The target is small ribosomal subunit protein bS6, from bacteria.

Target sequence: MNKYELTVILEGKATAAKKKSVLETLEKSIKLLEGKIEKTEDWGVKELFHEIRKVKEGLYLHMPFELLAKSIKPLEIKLKAEENILRYLIVRTEAQK

Starting nanobody, numbered sequentially along the chain: EVQLVESGGGLVQPGGSLTLSCAASGFTVSDRLSAWYRQAPGKKRELVAGISTDGSTYYMDSVKGRFTISRDNAKNSVYLQMNSLRAEDTAVYYCATTLYIVYGYGFFPDVLGLWGQGTLVTVSS

This is the structural model for those sequences.
């Protein structure tokens, strides 16, 4: 098991129902891949704009989680298929490699 | 030992072009976010361009259309092609990457943690 942090960005106008649906899908996907969610954090609507990007506002959801390294690609397939996710980033947070 | 080494800086006339190179050693650059930053004398370091693991690119407004970031995975290197250079592009240019492997699409500059020494670009008549 490796430690990761997932950040996903939804549209800033995402409804509570859309947010719930995305979170349920993420939790189910991680559990089906035998992973463990450490925490689910709603970071709220934020302006996405560093000077390099002109993307509008987005709703940020953040989930520290644990997963087998081999299961990251299957998780990415699921994340890429989710229409409500505009952007995502998974960072491995362990000091080794 | 992980390392980023920039090269390709120099003196160029306005309207000219330069290509900056960033060679990564000790890790595979293609599984990281990578970026070019610059710092002009007396100014804060600013993000110029970024490239994510899937090849998506990001640019500050003032360089969009003039600069192109790219990655060559076989050479483990990141490049910045700078065209139509202006005096305000004068700066020390830094290459940066994440310390860790990342997955996904999107650019999150706050996770950059490994930096090169910088290469000076001077645009002057």
């Amino acid at each position: 098991m490796n430690k990761y942090e997932l950040t996903v960005i939804l549209e800033g106008k995402a409804t509570a129902a859309k947010k719930k649906s995305v979170l349920e899908t993420l939790e189910k996907s991680i559990k089906l891949l035998e992973g463990k969610i450490e925490k689910t954090e709603d970071w709220g609507v934020k302006e996405l704009f560093h000077e390099i990007r002109k993307v509008k506002e987005g709703l940020y959801l953040h989930m520290p989680f644990e997963l087998l390294a081999k299961s990251i690609k299957p998780l990415e397939i699921k994340l890429k298929a989710e229409e409500n996710i505009l952007r995502y980033l998974i960072v491995r947070t362990e000091a080794q490699k | 030992e992980v390392q980023l080494v920039e090269s390709g800086g120099g003196l160029v006339q306005p309207g000219g072009s330069l290509t900056l190179s960033c060679a990564a050693s000790g890790f595979t650059v293609s599984d990281r976010l990578s970026a070019w930053y610059r710092q002009a004398p007396g100014k804060k370091r600013e993000l110029v361009a970024g490239i994510s693991t899937d090849g998506s690119t990001y640019y500050m407004d003032s360089v969009k259309g003039r600069f192109t970031i790219s990655r060559d995975n076989a050479k483990n290197s990141v490049y910045l092609q700078m065209n139509s250079l202006r005096a305000e592009d004068t700066a020390v240019y830094y290459c940066a990457t994440t310390l860790y492997i990342v997955y996904g699409y999107g650019f999150f500059p706050d996770v950059l943690g490994l930096w090169g020494q910088g290469t000076l670009v001077t645009v002057s008549s």

All structures and binding changes described here are computed predictions, and none has been measured.

The candidate with V102Y and Y103F is predicted to bind worse than the starting design. Before the change, these CDR3 residues lie along a target strand: binder V102 rests against target L89 and V91, while binder Y103 contacts target I72 and I90 and makes a backbone hydrogen bond with I90. The variant cannot be placed reliably, so its contacts are unknown. Tyrosine may be too bulky for the valine's place, though the pair doesn't separate that from the loss of the hydroxyl at 103. The starting design remains the current lead.

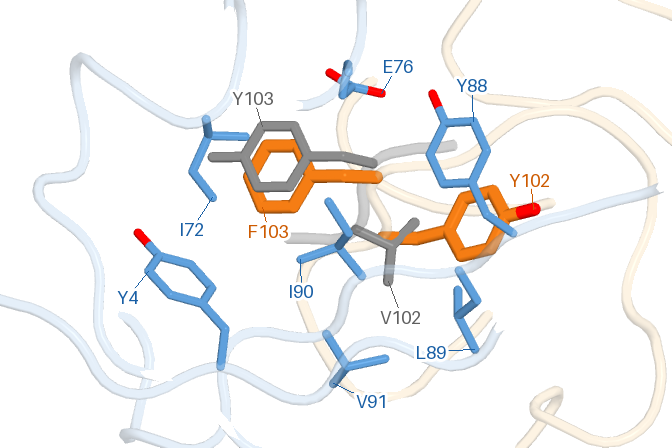
V102Y and Y103F near target I72, L89, I90 and V91, with old side chains in gray, new ones in orange and target residues in blue. Only one of the repeated predictions is pictured each time, with dashes for its possible hydrogen bonds; the text counts only contacts that most of the models share.

R32W with G50V: a worse binder in the prediction, so neither is kept. Binder R32 in CDR1 and G50 in CDR2 have no stable contact with the target, and the variant's pose is uncertain, so contacts don't explain the result. One possibility is that the extra bulk disturbs the nanobody's own structure.

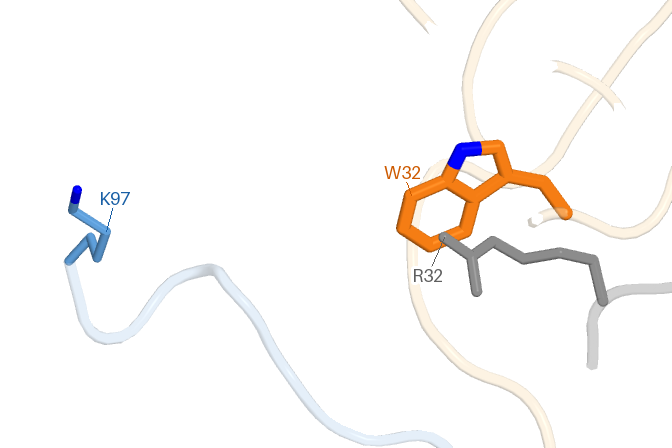
R32W, shown with target K97.

For G104S, the computed verdict is a greatly improved binder. The glycine in this CDR3 position hydrogen-bonds through its backbone to E76, on a target helix. Serine instead packs against L89 on the target strand, and neighboring binder Y105 loses its contact with target R87. A small side chain adds some packing surface and restricts a flexible backbone, which may settle the loop against the strand. This candidate becomes the current lead.

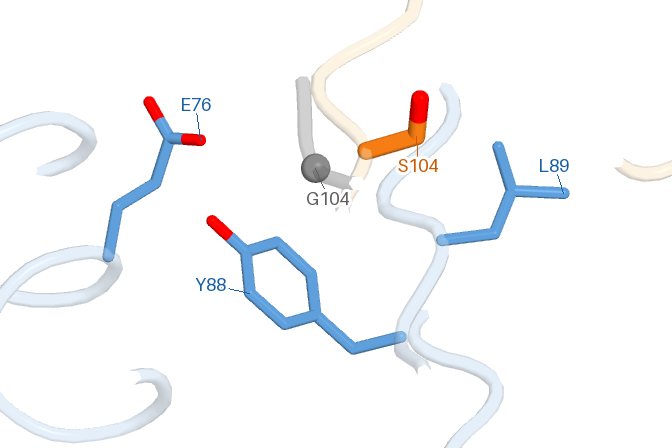
G104S with target E76, Y88 and L89.

The candidate combining L99R and S104G is expected to bind far worse than the current lead. Binder position 99 makes no lasting target contact as either leucine or arginine. Glycine at 104 gives up target L89 and returns to its hydrogen bond with target E76. The pose also moves: binder Y58 picks up target F49 and H50, and binder Y100 trades target V91 for E94. Binder I101 loses its backbone bond to target R92, and binder Y105 comes off target L86. The drop fits the earlier gain from serine, although arginine may contribute. The lead keeps L99 and S104.

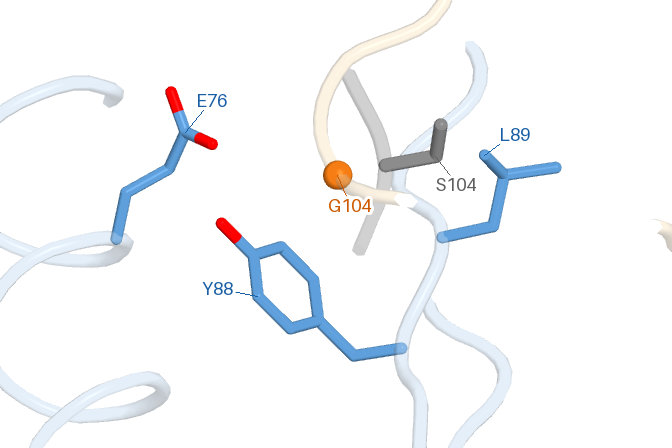
S104G beside target E76, Y88 and L89.

Y103R plus P109Y: a much weaker binder as modelled, and both are dropped. In the lead, binder Y103 sits against target I72, E76 and I90, between helix and strand, and binder P109 touches target F49 in a loop. No dependable pose emerges for the variant. Arginine might seem a good partner for target E76, but its charge may be poorly tolerated beside the isoleucines. Replacing the rigid proline could also change the shape of CDR3.

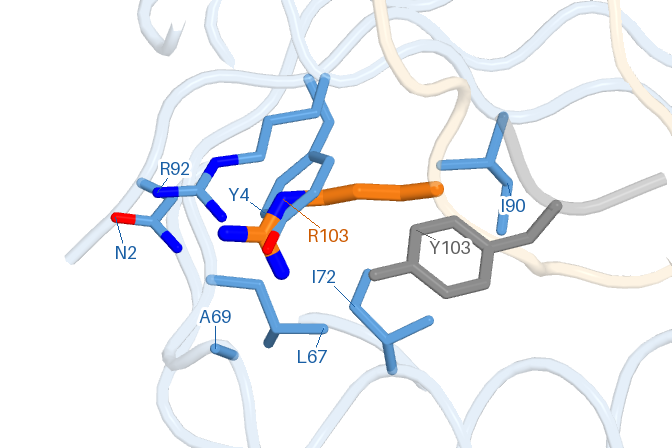
Y103R laid onto the earlier design's pose, with target Y4, I72, I90 and R92.

For L99N, the predicted verdict is a roughly equivalent binder. Neither leucine nor asparagine holds a steady contact with the target from this CDR3 position, which probably explains why swapping a hydrophobic side chain for a polar one matters so little. The current lead stays as it is.

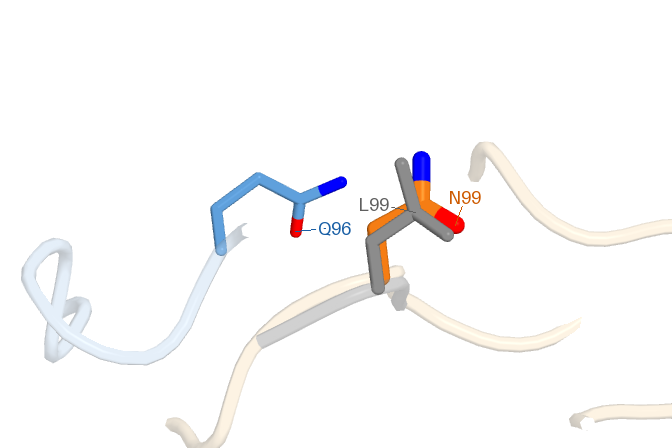
L99N, shown with target Q96.

The Y105F and F107L candidate is predicted to bind less well. Phenylalanine at binder 105 preserves the tyrosine's packing against target L86 and Y88, along with the backbone bond to Y88. Binder F107 only grazes target F49, whereas leucine there makes a backbone hydrogen bond to target R87. These contacts offer no clear reason for the decline, which could come from the missing hydroxyl, the missing ring at 107, or both. Neither substitution is carried forward.

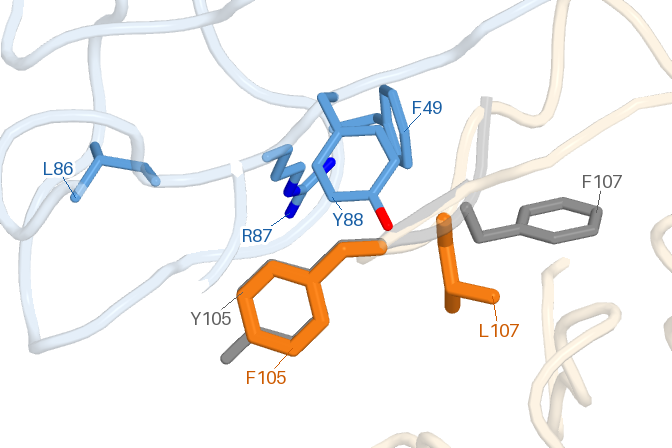
Y105F and F107L with target F49, L86, R87 and Y88.

L99V with Y100N: a better binder, by the prediction. Binder 99 still has no consistent partner on the target, and asparagine at 100 packs against target V91 as tyrosine did. That contact evidently doesn't require an aromatic ring, but the contacts don't account for the gain. Either substitution might help CDR3 adopt its bound shape. Both join S104 in the current lead.

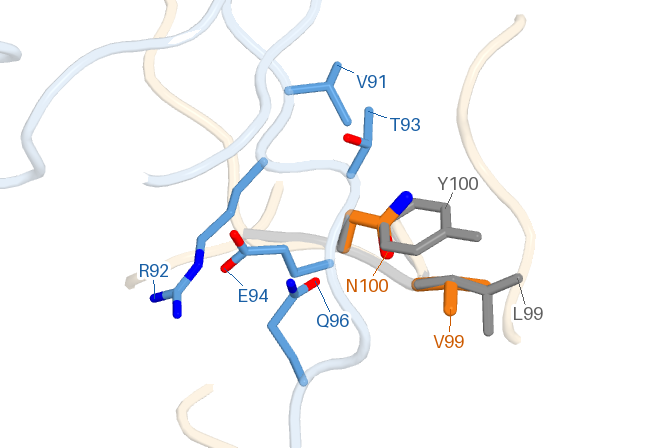
L99V and Y100N near target V91, R92, E94 and Q96.

For V99I with S104K, the computed verdict is a severely impaired binder. In the lead, binder V99 has no steady target contact, while binder S104 fits against target L89. The variant has no trustworthy placement. I suspect the long, charged lysine doesn't fit where serine does, since the change at 99 is conservative, but neither is tested alone. The lead is unchanged.

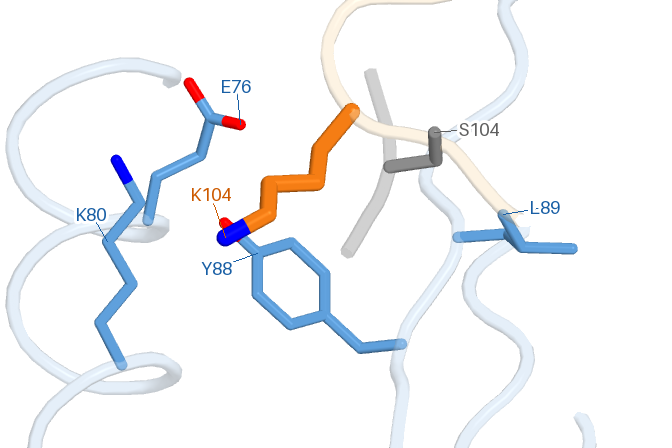
S104K with target E76, K80, Y88 and L89.

The candidate carrying R32Y and Y105G is expected to bind far worse, and is set aside. Binder R32 has no regular contact to lose, but binder Y105 packs against target L86 and Y88 and pairs with the Y88 backbone. Where the variant would sit is unclear. Glycine can in principle make the same backbone bond, but it removes the side-chain packing and loosens the loop. That is a plausible cause, though an effect from position 32 can't be excluded.

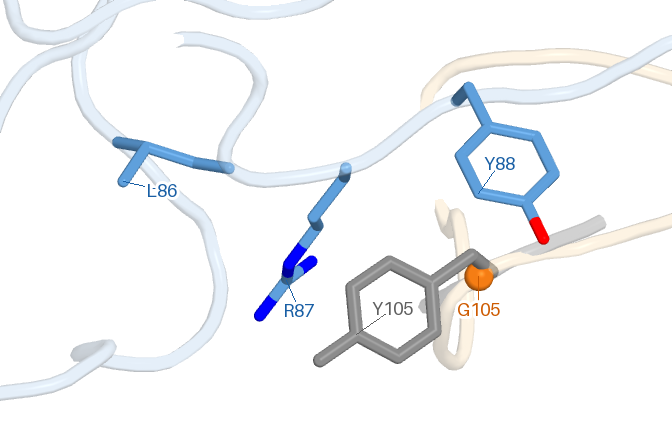
Y105G beside target L86, R87 and Y88.

Y105D alone: a much worse binder as modelled. Aspartate packs against target R87 and Y88 and hydrogen-bonds to the Y88 backbone, but the tyrosine's L86 contact and the backbone-to-backbone bond are gone. The nanobody shifts, with binder S104 bonding to the target Y88 backbone and binder D110 gaining contact with target F49 and a salt bridge to target R87. Meanwhile, binder F108 leaves target I9, Y88 and L89. The new polar interactions apparently don't make up for that hydrophobic packing. The lead stays as it was.

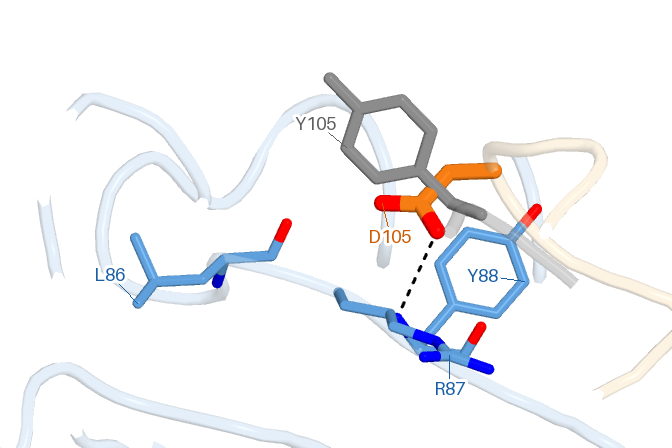
Y105D with target L86, R87 and Y88.

For Y103F together with Y105D, the predicted verdict is an improved binder. Phenylalanine at 103 keeps the tyrosine's contacts with target I72, E76 and I90, including the backbone bond to I90. Aspartate at 105 again exchanges target L86 for R87 and bonds to the target Y88 backbone, as does binder S104. This time binder F108 keeps its packing. Both substitutions enter the current lead.

This candidate differs from the previous one only by the hydroxyl at 103, so removing it is what helps when D105 is present. Perhaps phenylalanine lets the loop form the new hydrogen bonds without displacing binder F108. Whether Y103F would help on its own is untested.

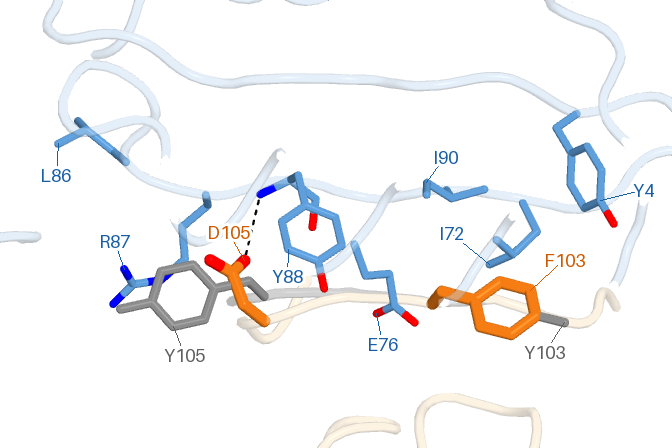
Y103F and Y105D with target I72, E76, R87, Y88 and I90.

The V102W and G106L candidate is predicted to bind far more weakly, so neither substitution stays. In the lead, binder V102 nestles against target L89 and V91, and binder G106 just brushes target R87. The variant's binding position is unresolved. Tryptophan may crowd the strand, in keeping with the earlier candidate containing V102Y, while leucine may obstruct a turn that glycine allows. In both candidates a second substitution clouds the evidence about position 102.

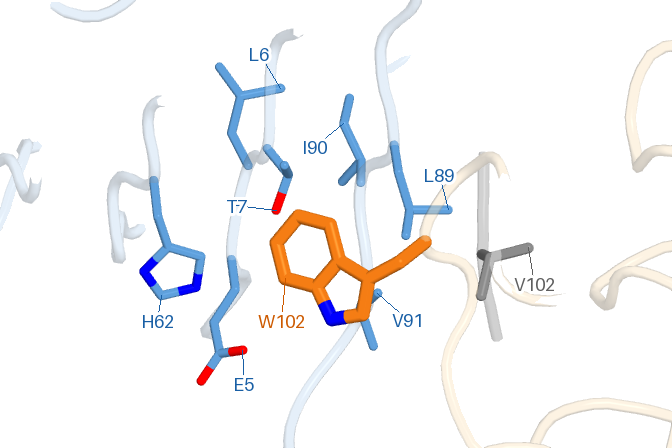
V102W laid onto the earlier design's pose, with target T7, H62, L89 and V91.

D105S with P109L: lower predicted affinity, and the lead holds. Serine at binder 105 keeps packing and hydrogen bonding with target Y88 and restores the backbone-to-backbone bond, but no longer touches target R87. Leucine at 109 contacts target F49 as proline did. Elsewhere, binder L47 loses target F49, binder V111 loses target L89, and binder S104 loses its bond to target Y88. Aspartate's charge may suit the nearby arginine, and proline may hold the surrounding residues in place, but their shares can't be separated.

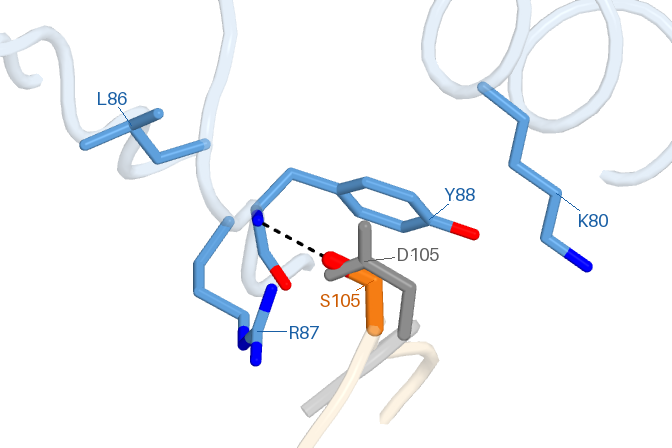
D105S near target K80, L86, R87 and Y88.

For F103D with F108S, the modelled verdict is a greatly impaired binder, and the pair is rejected. In the lead, binder F103 covers target I72, E76 and I90, while binder F108 covers target I9, R87, Y88 and L89. The variant cannot be positioned with confidence. Small polar residues probably can't replace these rings on largely hydrophobic surfaces, and aspartate at 103 could also be repelled by target E76.

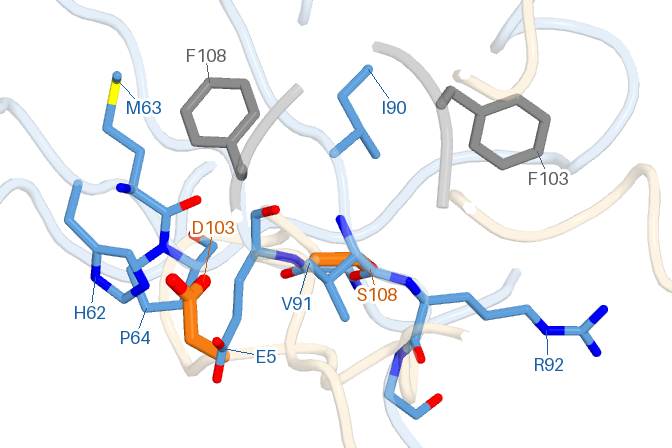
F103D and F108S laid onto the earlier design's pose, with target Y4, H62, I90, V91 and R92.

The candidate with I101L and F108N is expected to bind much worse. In the lead, binder I101 packs against target R92 and pairs with its backbone, and binder F108 occupies the patch around target I9 and L89. Again there is no reliable pose to inspect. Losing the ring at 108 seems the likelier cause, but leucine also lacks the beta branching that suits isoleucine to an extended backbone. Neither substitution is kept.

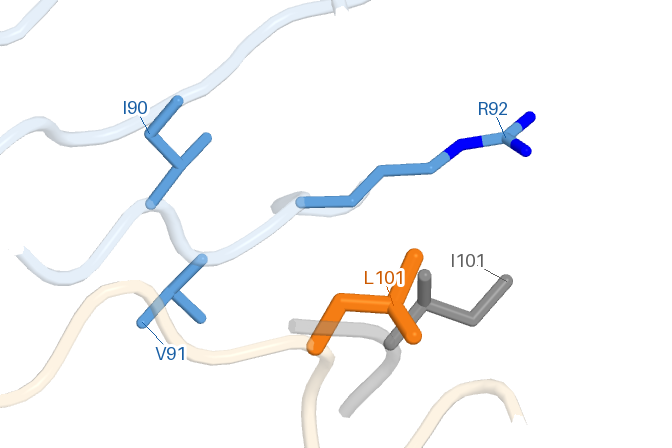
I101L laid onto the earlier design's pose, with target I90, V91 and R92.

The best design of the series carries L99V, Y100N, Y103F, G104S and Y105D. It has a confidently modelled interface and is predicted to bind far better than the starting nanobody.

Final sequence: EVQLVESGGGLVQPGGSLTLSCAASGFTVSDRLSAWYRQAPGKKRELVAGISTDGSTYYMDSVKGRFTISRDNAKNSVYLQMNSLRAEDTAVYYCATTVNIVFSDGFFPDVLGLWGQGTLVTVSS

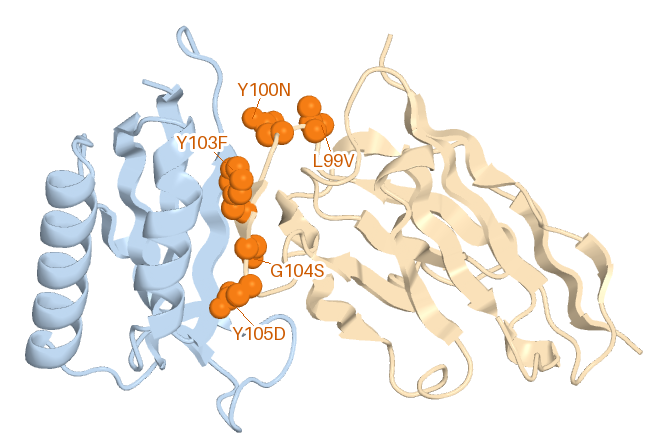
The final complex, with the target in pale blue, the binder in pale orange and the side chains that differ from the start as orange spheres.

Against bS6, the predictions favor a CDR3 that runs along the target strand from R87 to R92, with backbone hydrogen bonds from binder I101 to target R92 and from binder F103 to target I90. Hydrophobic side chains appear to secure this pairing: a compact valine at binder 102 against target L89 and V91, a ring at 103 beside target I72 and I90, and another at 108 over target I9, Y88 and L89. Binder L47, Y58 and P109 add a further patch around target F49.

At binder 104, the predictions favor a small serine, the clearest gain from a single substitution. Position 105 depends on its neighbors: tyrosine does much better than aspartate alongside Y103, yet the best combination is F103 with D105. Position 99 tolerates leucine, asparagine or valine, and position 100 needs no ring to reach target V91.

The predictions argue against bulky residues at binder 102, charge at 103, glycine or lysine at 104, glycine at 105, small polar residues at 108 and replacing P109, though these warnings rest on paired substitutions. They also suggest that a new hydrogen bond or salt bridge is a poor trade if it pulls binder F108 off its hydrophobic patch.